Q: What are the two sequences?

A: The target is a YbjN domain-containing protein from a Deltaproteobacteria bacterium: MAKILDALTQHCATEGWRFDPVPDRPAIRLSFSGKHGRWVTYASERAPGGAPRQALVYSVSSVNVPEDRRAEVAEYLTRANYGMVVGNFEMDYSDGEVRYKTYLDVGDGELDTKALRPLFSENLRTFDRYFPGLMALLYGGVSAEAAVAKVESGGFEESSES

The starting design is a 73-residue minibinder: MKRYYEFNLEFLDKGLTEEEAKKEFEKDLIFSLLAAGALKEEEVDEYLKNLEVLAFKQKDGSWKFLEPIPENQ

Backbone model:
Amino acid sequence: MAKILDALTQHCATEGWRFDPVPDRPAIRLSFSGKHGRWVTYASERAPGGAPRQALVYSVSSVNVPEDRRAEVAEYLTRANYGMVVGNFEMDYSDGEVRYKTYLDVGDGELDTKALRPLFSENLRTFDRYFPGLMALLYGGVSAEAAVAKVESGGFEESSES
Amino acid sequence: MKRYYEFNLEFLDKGLTEEEAKKEFEKDLIFSLLAAGALKEEEVDEYLKNLEVLAFKQKDGSWKFLEPIPENQ
Repeated sequence: MAKILDALTQHCATEGWRFDPVPDRPAIRLSFSGKHGRWVTYASERAPGGAPRQALVYSVSSVNVPEDRRAEVAEYLTRANYGMVVGNFEMDYSDGEVRYKTYLDVGDGELDTKALRPLFSENLRTFDRYFPGLMALLYGGVSAEAAVAKVESGGFEESSES
Repeated sequence: MKRYYEFNLEFLDKGLTEEEAKKEFEKDLIFSLLAAGALKEEEVDEYLKNLEVLAFKQKDGSWKFLEPIPENQ
């Protein structure tokens, strides 16, 4: 039974987030608004055949990458991923879906529900941080390297005075 | 001038018509473009006026491409 899914659901309820179950999957779906966009997040349990249990969180881009832009976006995501400790970006080459994944694997132990906060918060923060770079690449004429550099130098944040 | 694929299964699942889903997607797109510096506020009306070819990802995973809105000008 869905022990990890129940914990994910309880965490989201405690945060006051609105969510819906995903039909026929051990998953829930949420919508978030960040500083740079709105997107859908999925939280799910993996427990195939009673194997070690995993909690996964995916934040999904609201735009898919056109086929002729996927190599460019792959460079952007590869550059963004390099050095990440928690999570990574992925792109489905068959339809251009981009998502950010964080996960927790309990192994042989029990789920530490305190770990659910960073599982979600790192996911949401990182997706929001890099999303404007993806948009600048796709629609703003910015190269993959320049887009990543702008994100990582804080160039998409609210302006500040020096 | 740029063509966009709209990925909007969630909007259709909320009972919106295709036209309503297009408008919601357009709002999200404009917000994101402004936030990314890829569009300026004064360009928004012209961008929306010239927006062509949108697509929805349907429940079965396939894409439905919408026809461009005919120009009056």

Q: What does the site look like?

A: On the target, it spans a strand and loop region from Arg29 to Val40, a loop from Ser62 to Pro66, and a largely hydrophobic helical patch including Pro132, Met135, Ala136 and Tyr139. Every structure and binding effect discussed here is computed, not measured. Each step mutates the baseline, meaning the best design so far.

Q: What does E24S/L33S, in the binder's first helix, do?

A: Predicted binding is reduced, and the starting design stays the baseline. The mutations remove a charge and a hydrophobic side chain, but neither design can be placed reliably on the target, so contacts offer no explanation.

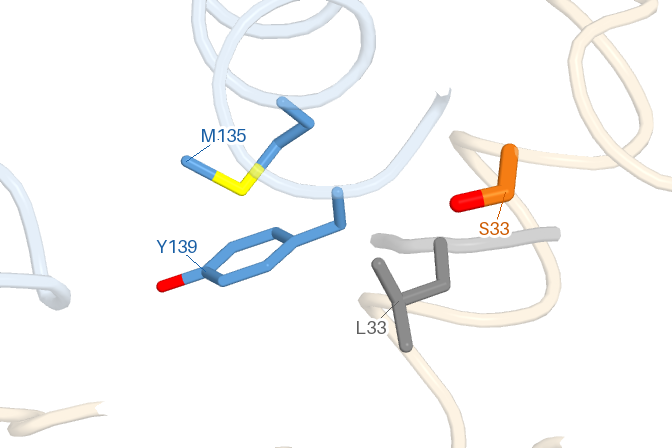
L33S near target Met135 and Tyr139, with the old side chain gray, the new one orange and target residues blue. Each close-up shows one of several predicted models, with close polar atoms joined by dashes; some don't hold up in repeat predictions, and the text doesn't count them.

Q: And Y4I/F7T, in the first strand?

A: This is a poorer predicted binder and is dropped. Two aromatic rings give way to smaller, branched side chains, and the binding position remains uncertain.

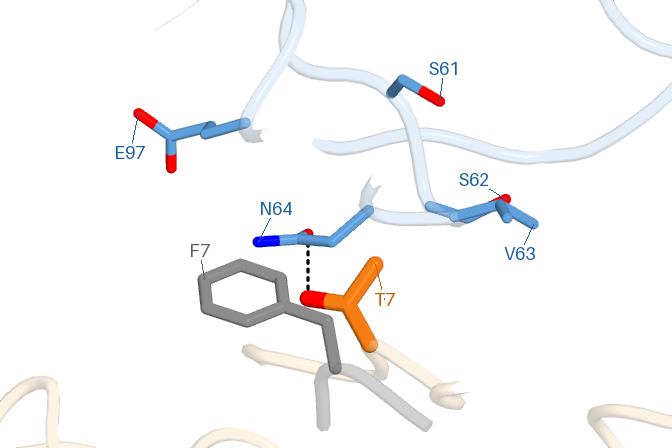
F7T with target Ser62, Val63 and Asn64.

Q: What about K2E/F31Q, near the N-terminus and in the first helix?

A: The pair is predicted to destabilize the complex, so the baseline stands. One mutation reverses a charge and the other replaces a ring with an amide, with no dependable contacts to interpret.

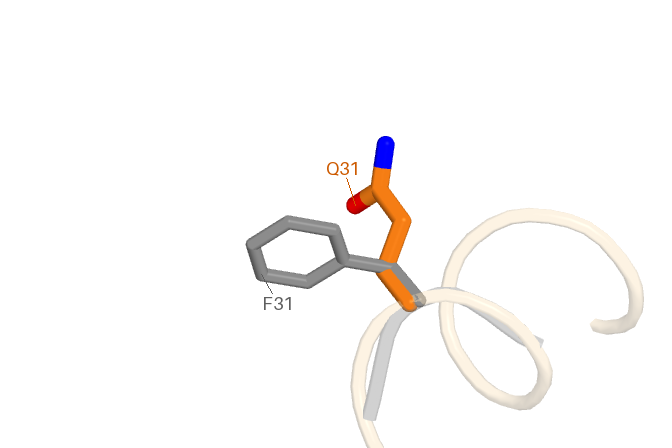
F31Q, with the old binder overlaid on the new pose and no target residue close enough to draw.

Q: How does F7Y/F31Y/A36L fare?

A: It reduces predicted binding and is not kept. Two rings gain hydroxyls and a helix alanine grows, but the binder still has no well-defined placement.

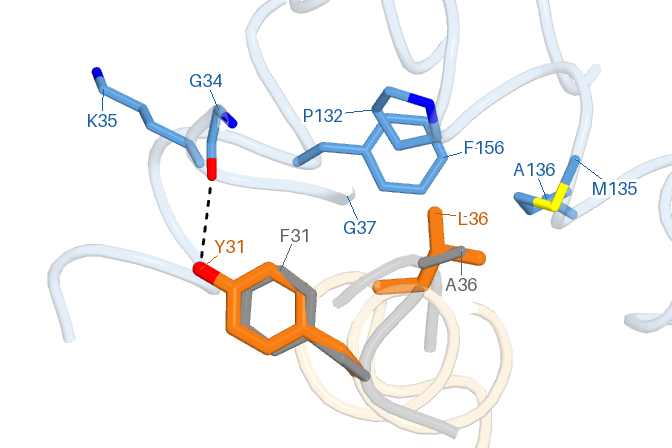
A36L and F31Y with target Lys35, Pro132, Met135 and Ala136.

Q: And F7I/A35H/A36Q?

A: The result is a poorer predicted binder, also discarded. The strand loses a ring and two helix alanines become larger and polar. With the pose unresolved, the cause is unclear.

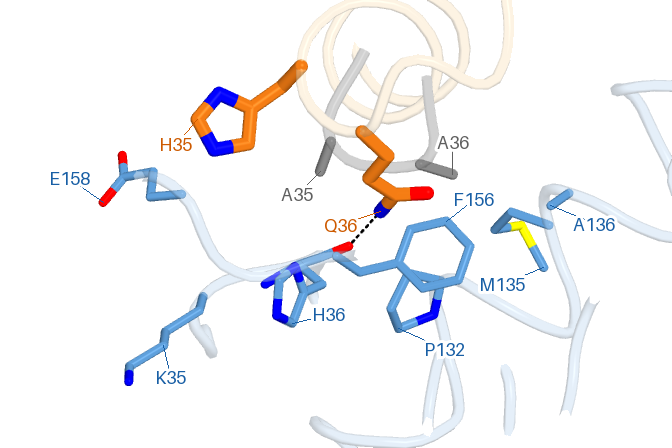
A36Q and A35H with target His36, Pro132 and Met135.

Q: What happens with E10L/D13N, in the loop after the first strand?

A: Predicted binding is improved, and this becomes the baseline. The binder now has a credible pose. Its Leu10 rests against target Val40 and makes a backbone hydrogen bond to Arg29, while its Asn13 grazes target Asp20 and Arg29. Leucine plausibly suits a valine neighbor better than glutamate does, and losing an acid near Asp20 may help, but this step cannot separate the two effects.

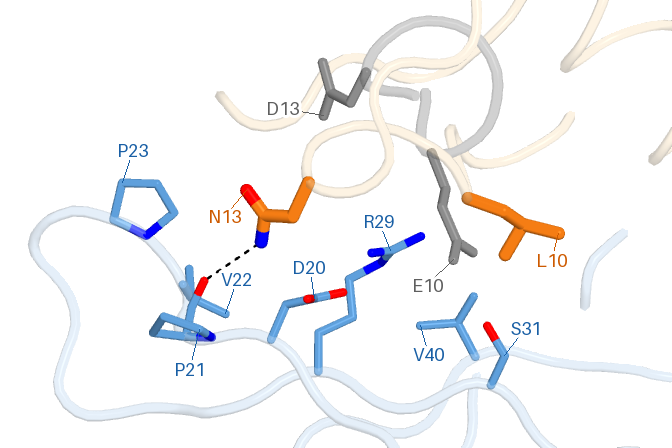
E10L and D13N with target Asp20, Arg29 and Val40.

Q: What does F11L/L29E do, in that loop and the first helix?

A: It is predicted to destabilize the complex greatly and is rejected. In the baseline, binder Phe11 brushes target Arg29, and binder Leu29 lightly contacts target Val63 and Met135. The variant has no reliable pose. A charge beside those hydrophobic residues could be costly, though such light contacts hardly account for so large a loss.

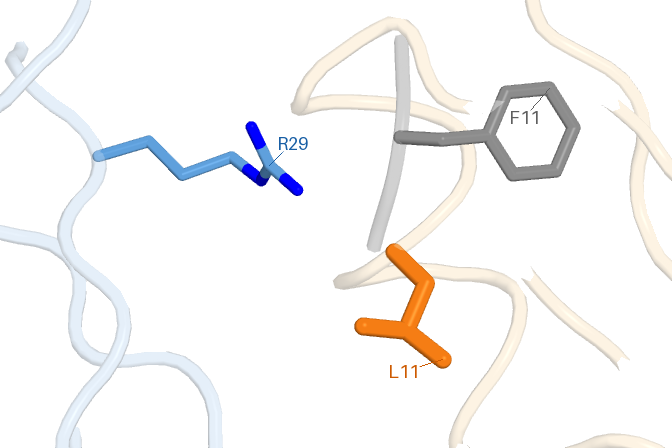
F11L near target Arg29, with the variant overlaid on the earlier pose.

Q: What about L12I/G15D/A38V, all in loops?

A: This is a better predicted binder, and all three mutations carry forward. Binder Ala38 lay against target Tyr139, whereas valine also reaches Ala136 and Gly140, probably covering more of that helix. Binder position 12 loses a faint contact with target Arg29, and position 15 has no lasting contact before or after. The contacts point to Val38 without isolating it.

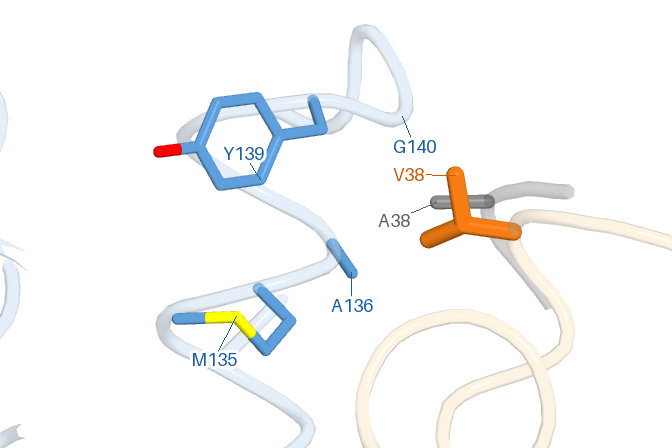
A38V with target Ala136, Tyr139 and Gly140.

Q: And S32F/L33G/K57R, in the first helix and second strand?

A: Predicted binding is sharply reduced, so the baseline holds. Binder Ser32 sat against target Phe131 and Met135, binder Leu33 against Met135 and Tyr139, and binder Lys57 formed salt bridges with Asp95 and Glu97. Now the placement is uncertain. Arginine preserves the charge, so the helix is the likelier problem: phenylalanine may crowd a tight spot, while glycine removes a hydrophobic contact and tends to loosen helices.

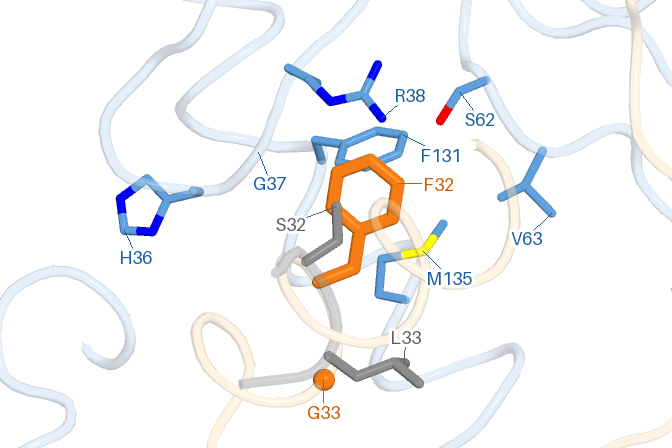
S32F and L33G with target Val63, Phe131 and Met135.

Q: How does F31K/V53I fare?

A: It is a poorer predicted binder and is set aside. The binder's Phe31 ring lay along target Lys35, His36 and Gly37, but lysine only skims Lys35. Binder loop position 53 stays out of steady contact. Lost packing may explain the result in this pose, although an indirect effect of Ile53 is possible.

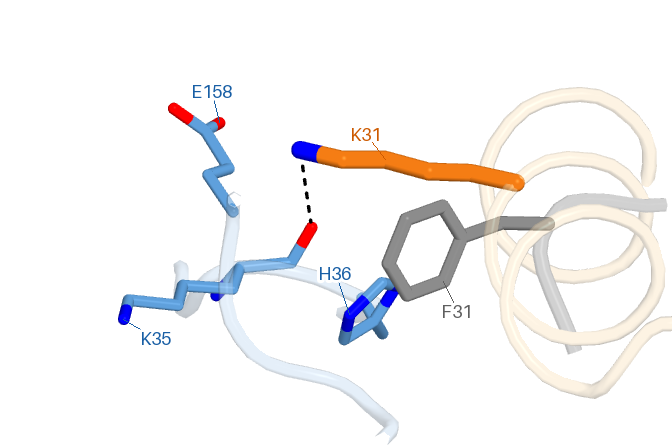
F31K near target Lys35 and His36, with the old binder overlaid on the new pose.

Q: What does Y5L/K57L, in the first two strands, do?

A: The pair is predicted to destabilize the complex and is not retained. Binder position 5 loses its slight contact with target Val63, and Leu57 cannot maintain the salt bridges to target Asp95 and Glu97. The pose shifts, with binder Trp63 leaving target Asp95 and binder Phe31 meeting target Arg38. The lost charge pairing is a plausible cause.

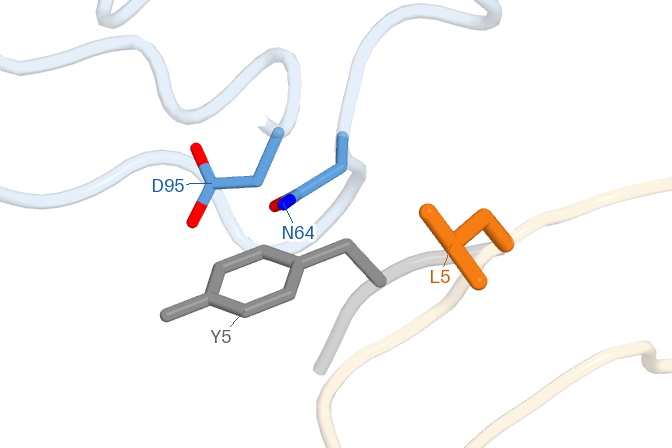
Y5L with target Asn64 and Asp95, the old binder overlaid on the new pose.

Q: And F7R/L29M/S32K?

A: Predicted binding is greatly reduced, and the baseline stays. Binder Phe7 had no persistent contact, Leu29 grazed target Val63 and Tyr139, and Ser32 nestled against target Phe131 and Met135. The variant cannot be placed with confidence. Both lysine and phenylalanine at binder position 32 accompany large losses, suggesting little room there, though neither appears alone.

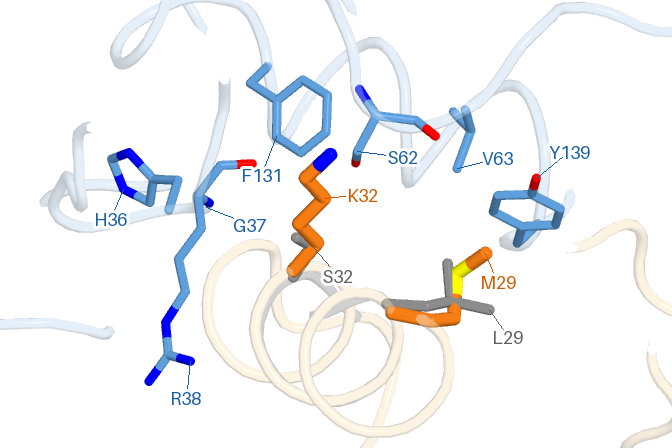
S32K and L29M with target Val63, Phe131 and Tyr139, the variant overlaid on the earlier pose.

Q: What about A36S/Y47M/K59R, across both helices and a loop?

A: This is a far poorer predicted binder and is dropped. Of the three original residues, only binder Ala36 made steady contact, against target Pro132, and the variant has no dependable pose. Serine may be too polar for that spot. Alternatively, losing Tyr47 could disturb the binder's own fold.

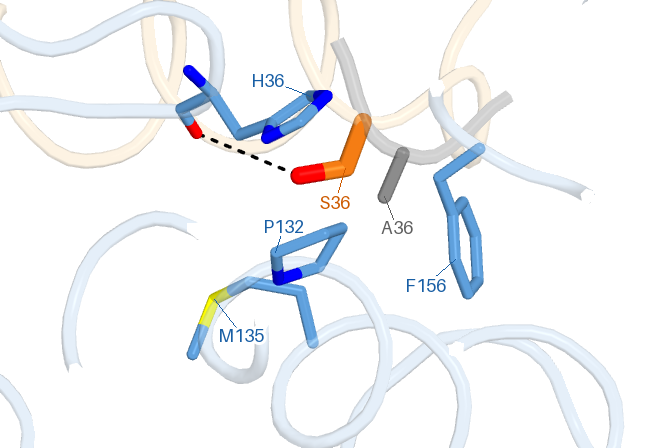
A36S with target Pro132 and Met135.

Q: What happens with Y5K/V38T?

A: Predicted binding is greatly improved, making this the baseline. Binder Tyr5 only brushed target Val63, whereas Lys5 lies against target Tyr139, where its long carbon chain can cover the ring. Binder Thr38 keeps valine's contacts with target Ala136, Tyr139 and Gly140.

The pose also shifts. Binder Arg3 gains a salt bridge to target Asp68, and binder Phe7 and Leu9 meet target Val63 and Ser62, respectively. Meanwhile, binder Phe25 leaves target Val63, and binder Ser32 and Leu33 leave Met135. The gain may come from seating the first strand more fully, though neither mutation is tested alone.

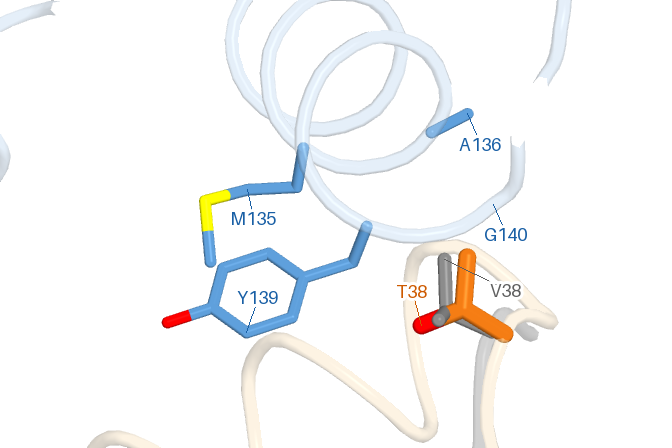
V38T with target Ala136, Tyr139 and Gly140.

Q: How does K5F/L33F/G61P fare?

A: It is predicted to destabilize the complex severely, so it is discarded. Binder Lys5 and Leu33 both leaned on target Tyr139, while binder Gly61, in the third strand, made no steady contact. The pose is now unresolved. Two new rings may crowd the tyrosine, and proline may distort a backbone that glycine accommodated.

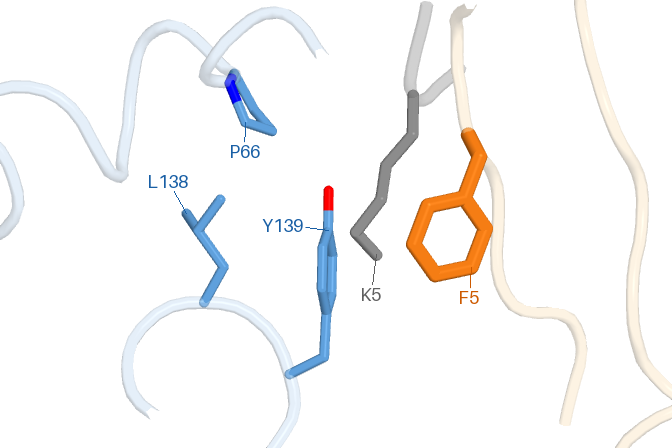
K5F with target Pro66, Leu138 and Tyr139.

Q: And E24D/D28N/Y47V, in the two helices?

A: Predicted binding is reduced by a large margin, leaving the baseline in place. Binder Asp28 lay against target Arg38 and formed a salt bridge with it, binder Glu24 grazed the same arginine, and binder Tyr47 grazed target Tyr139. No trustworthy pose remains. Neutralizing one acid and shortening the other probably weakens the pairing with Arg38, although Val47 could contribute.

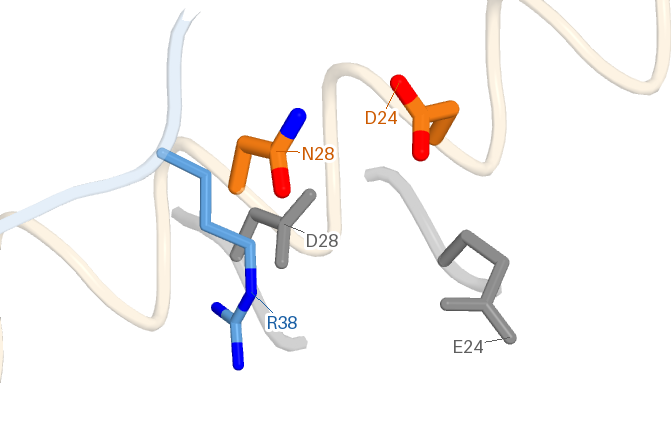
D28N and E24D with target Arg38.

Q: What does F31K/T38V/Y47K do?

A: It gives a better predicted binder, and all three mutations are kept. Where binder Phe31 rested along target Lys35, His36 and Gly37, Lys31 hydrogen-bonds to Ser33 and the Gly34 backbone while still lying against Lys35. Binder Val38 retains target Ala136 and Gly140 but loses Tyr139, binder position 47 gives up its faint Tyr139 contact, and binder Ala36 gains target Ala136.

F31K also appears in an earlier, poorer predicted binder, where it lacks these hydrogen bonds. Its value may therefore depend on the shifted pose or the accompanying mutations.

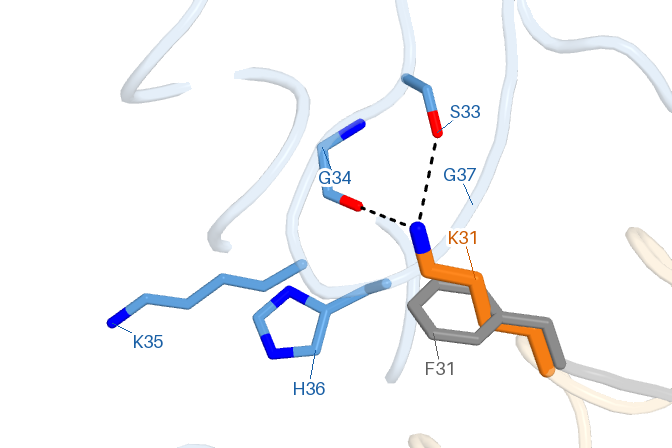
F31K with target Ser33, Gly34 and Lys35.

Q: Which design is best overall?

A: That last one, a far better predicted binder than the start, with a confidently modelled interface. It carries Y5K/E10L/L12I/D13N/G15D/F31K/A38V/Y47K: MKRYKEFNLLFINKDLTEEEAKKEFEKDLIKSLLAAGVLKEEEVDEKLKNLEVLAFKQKDGSWKFLEPIPENQ

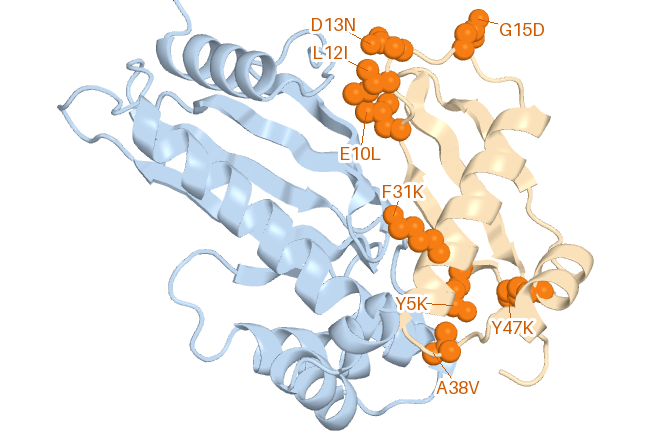
The final complex, with the target pale blue, the binder pale orange and side chains that differ from the start as orange spheres.

Q: What does this target want from a binder?

A: The predictions favor a strand laid along target Ser62 to Asn64, with backbone hydrogen bonds from binder Glu6 and Asn8 and hydrophobic packing from Phe7 and Leu9. The following loop supplies more hydrophobic side chains: binder Leu10 against target Arg29 and Val40, Phe11 against Arg38, and Ile12 against Phe19 and Leu30.

At the target's helical patch, they favor compact side chains: alanine at binder position 36, against Pro132, Met135 and Ala136, and valine or threonine at 38. Binder Lys5 and Leu33 flank target Tyr139, which also takes a hydrogen bond from binder Glu67.

Polar contacts complete the interface. Binder Arg3, Asp28 and Asp60 pair with target Asp68, Arg38 and Arg29, respectively. Binder Ser32 hydrogen-bonds to the target's His36 backbone, and Lys31 to Ser33 and Gly34 in this pose.

The predictions argue against bulk at binder position 32, replacing Leu29, Leu33 or Ala36, exchanging Lys5 for a ring, and neutralizing Asp28. Each of these comes from combined mutations, so the preferences of individual positions remain inferences.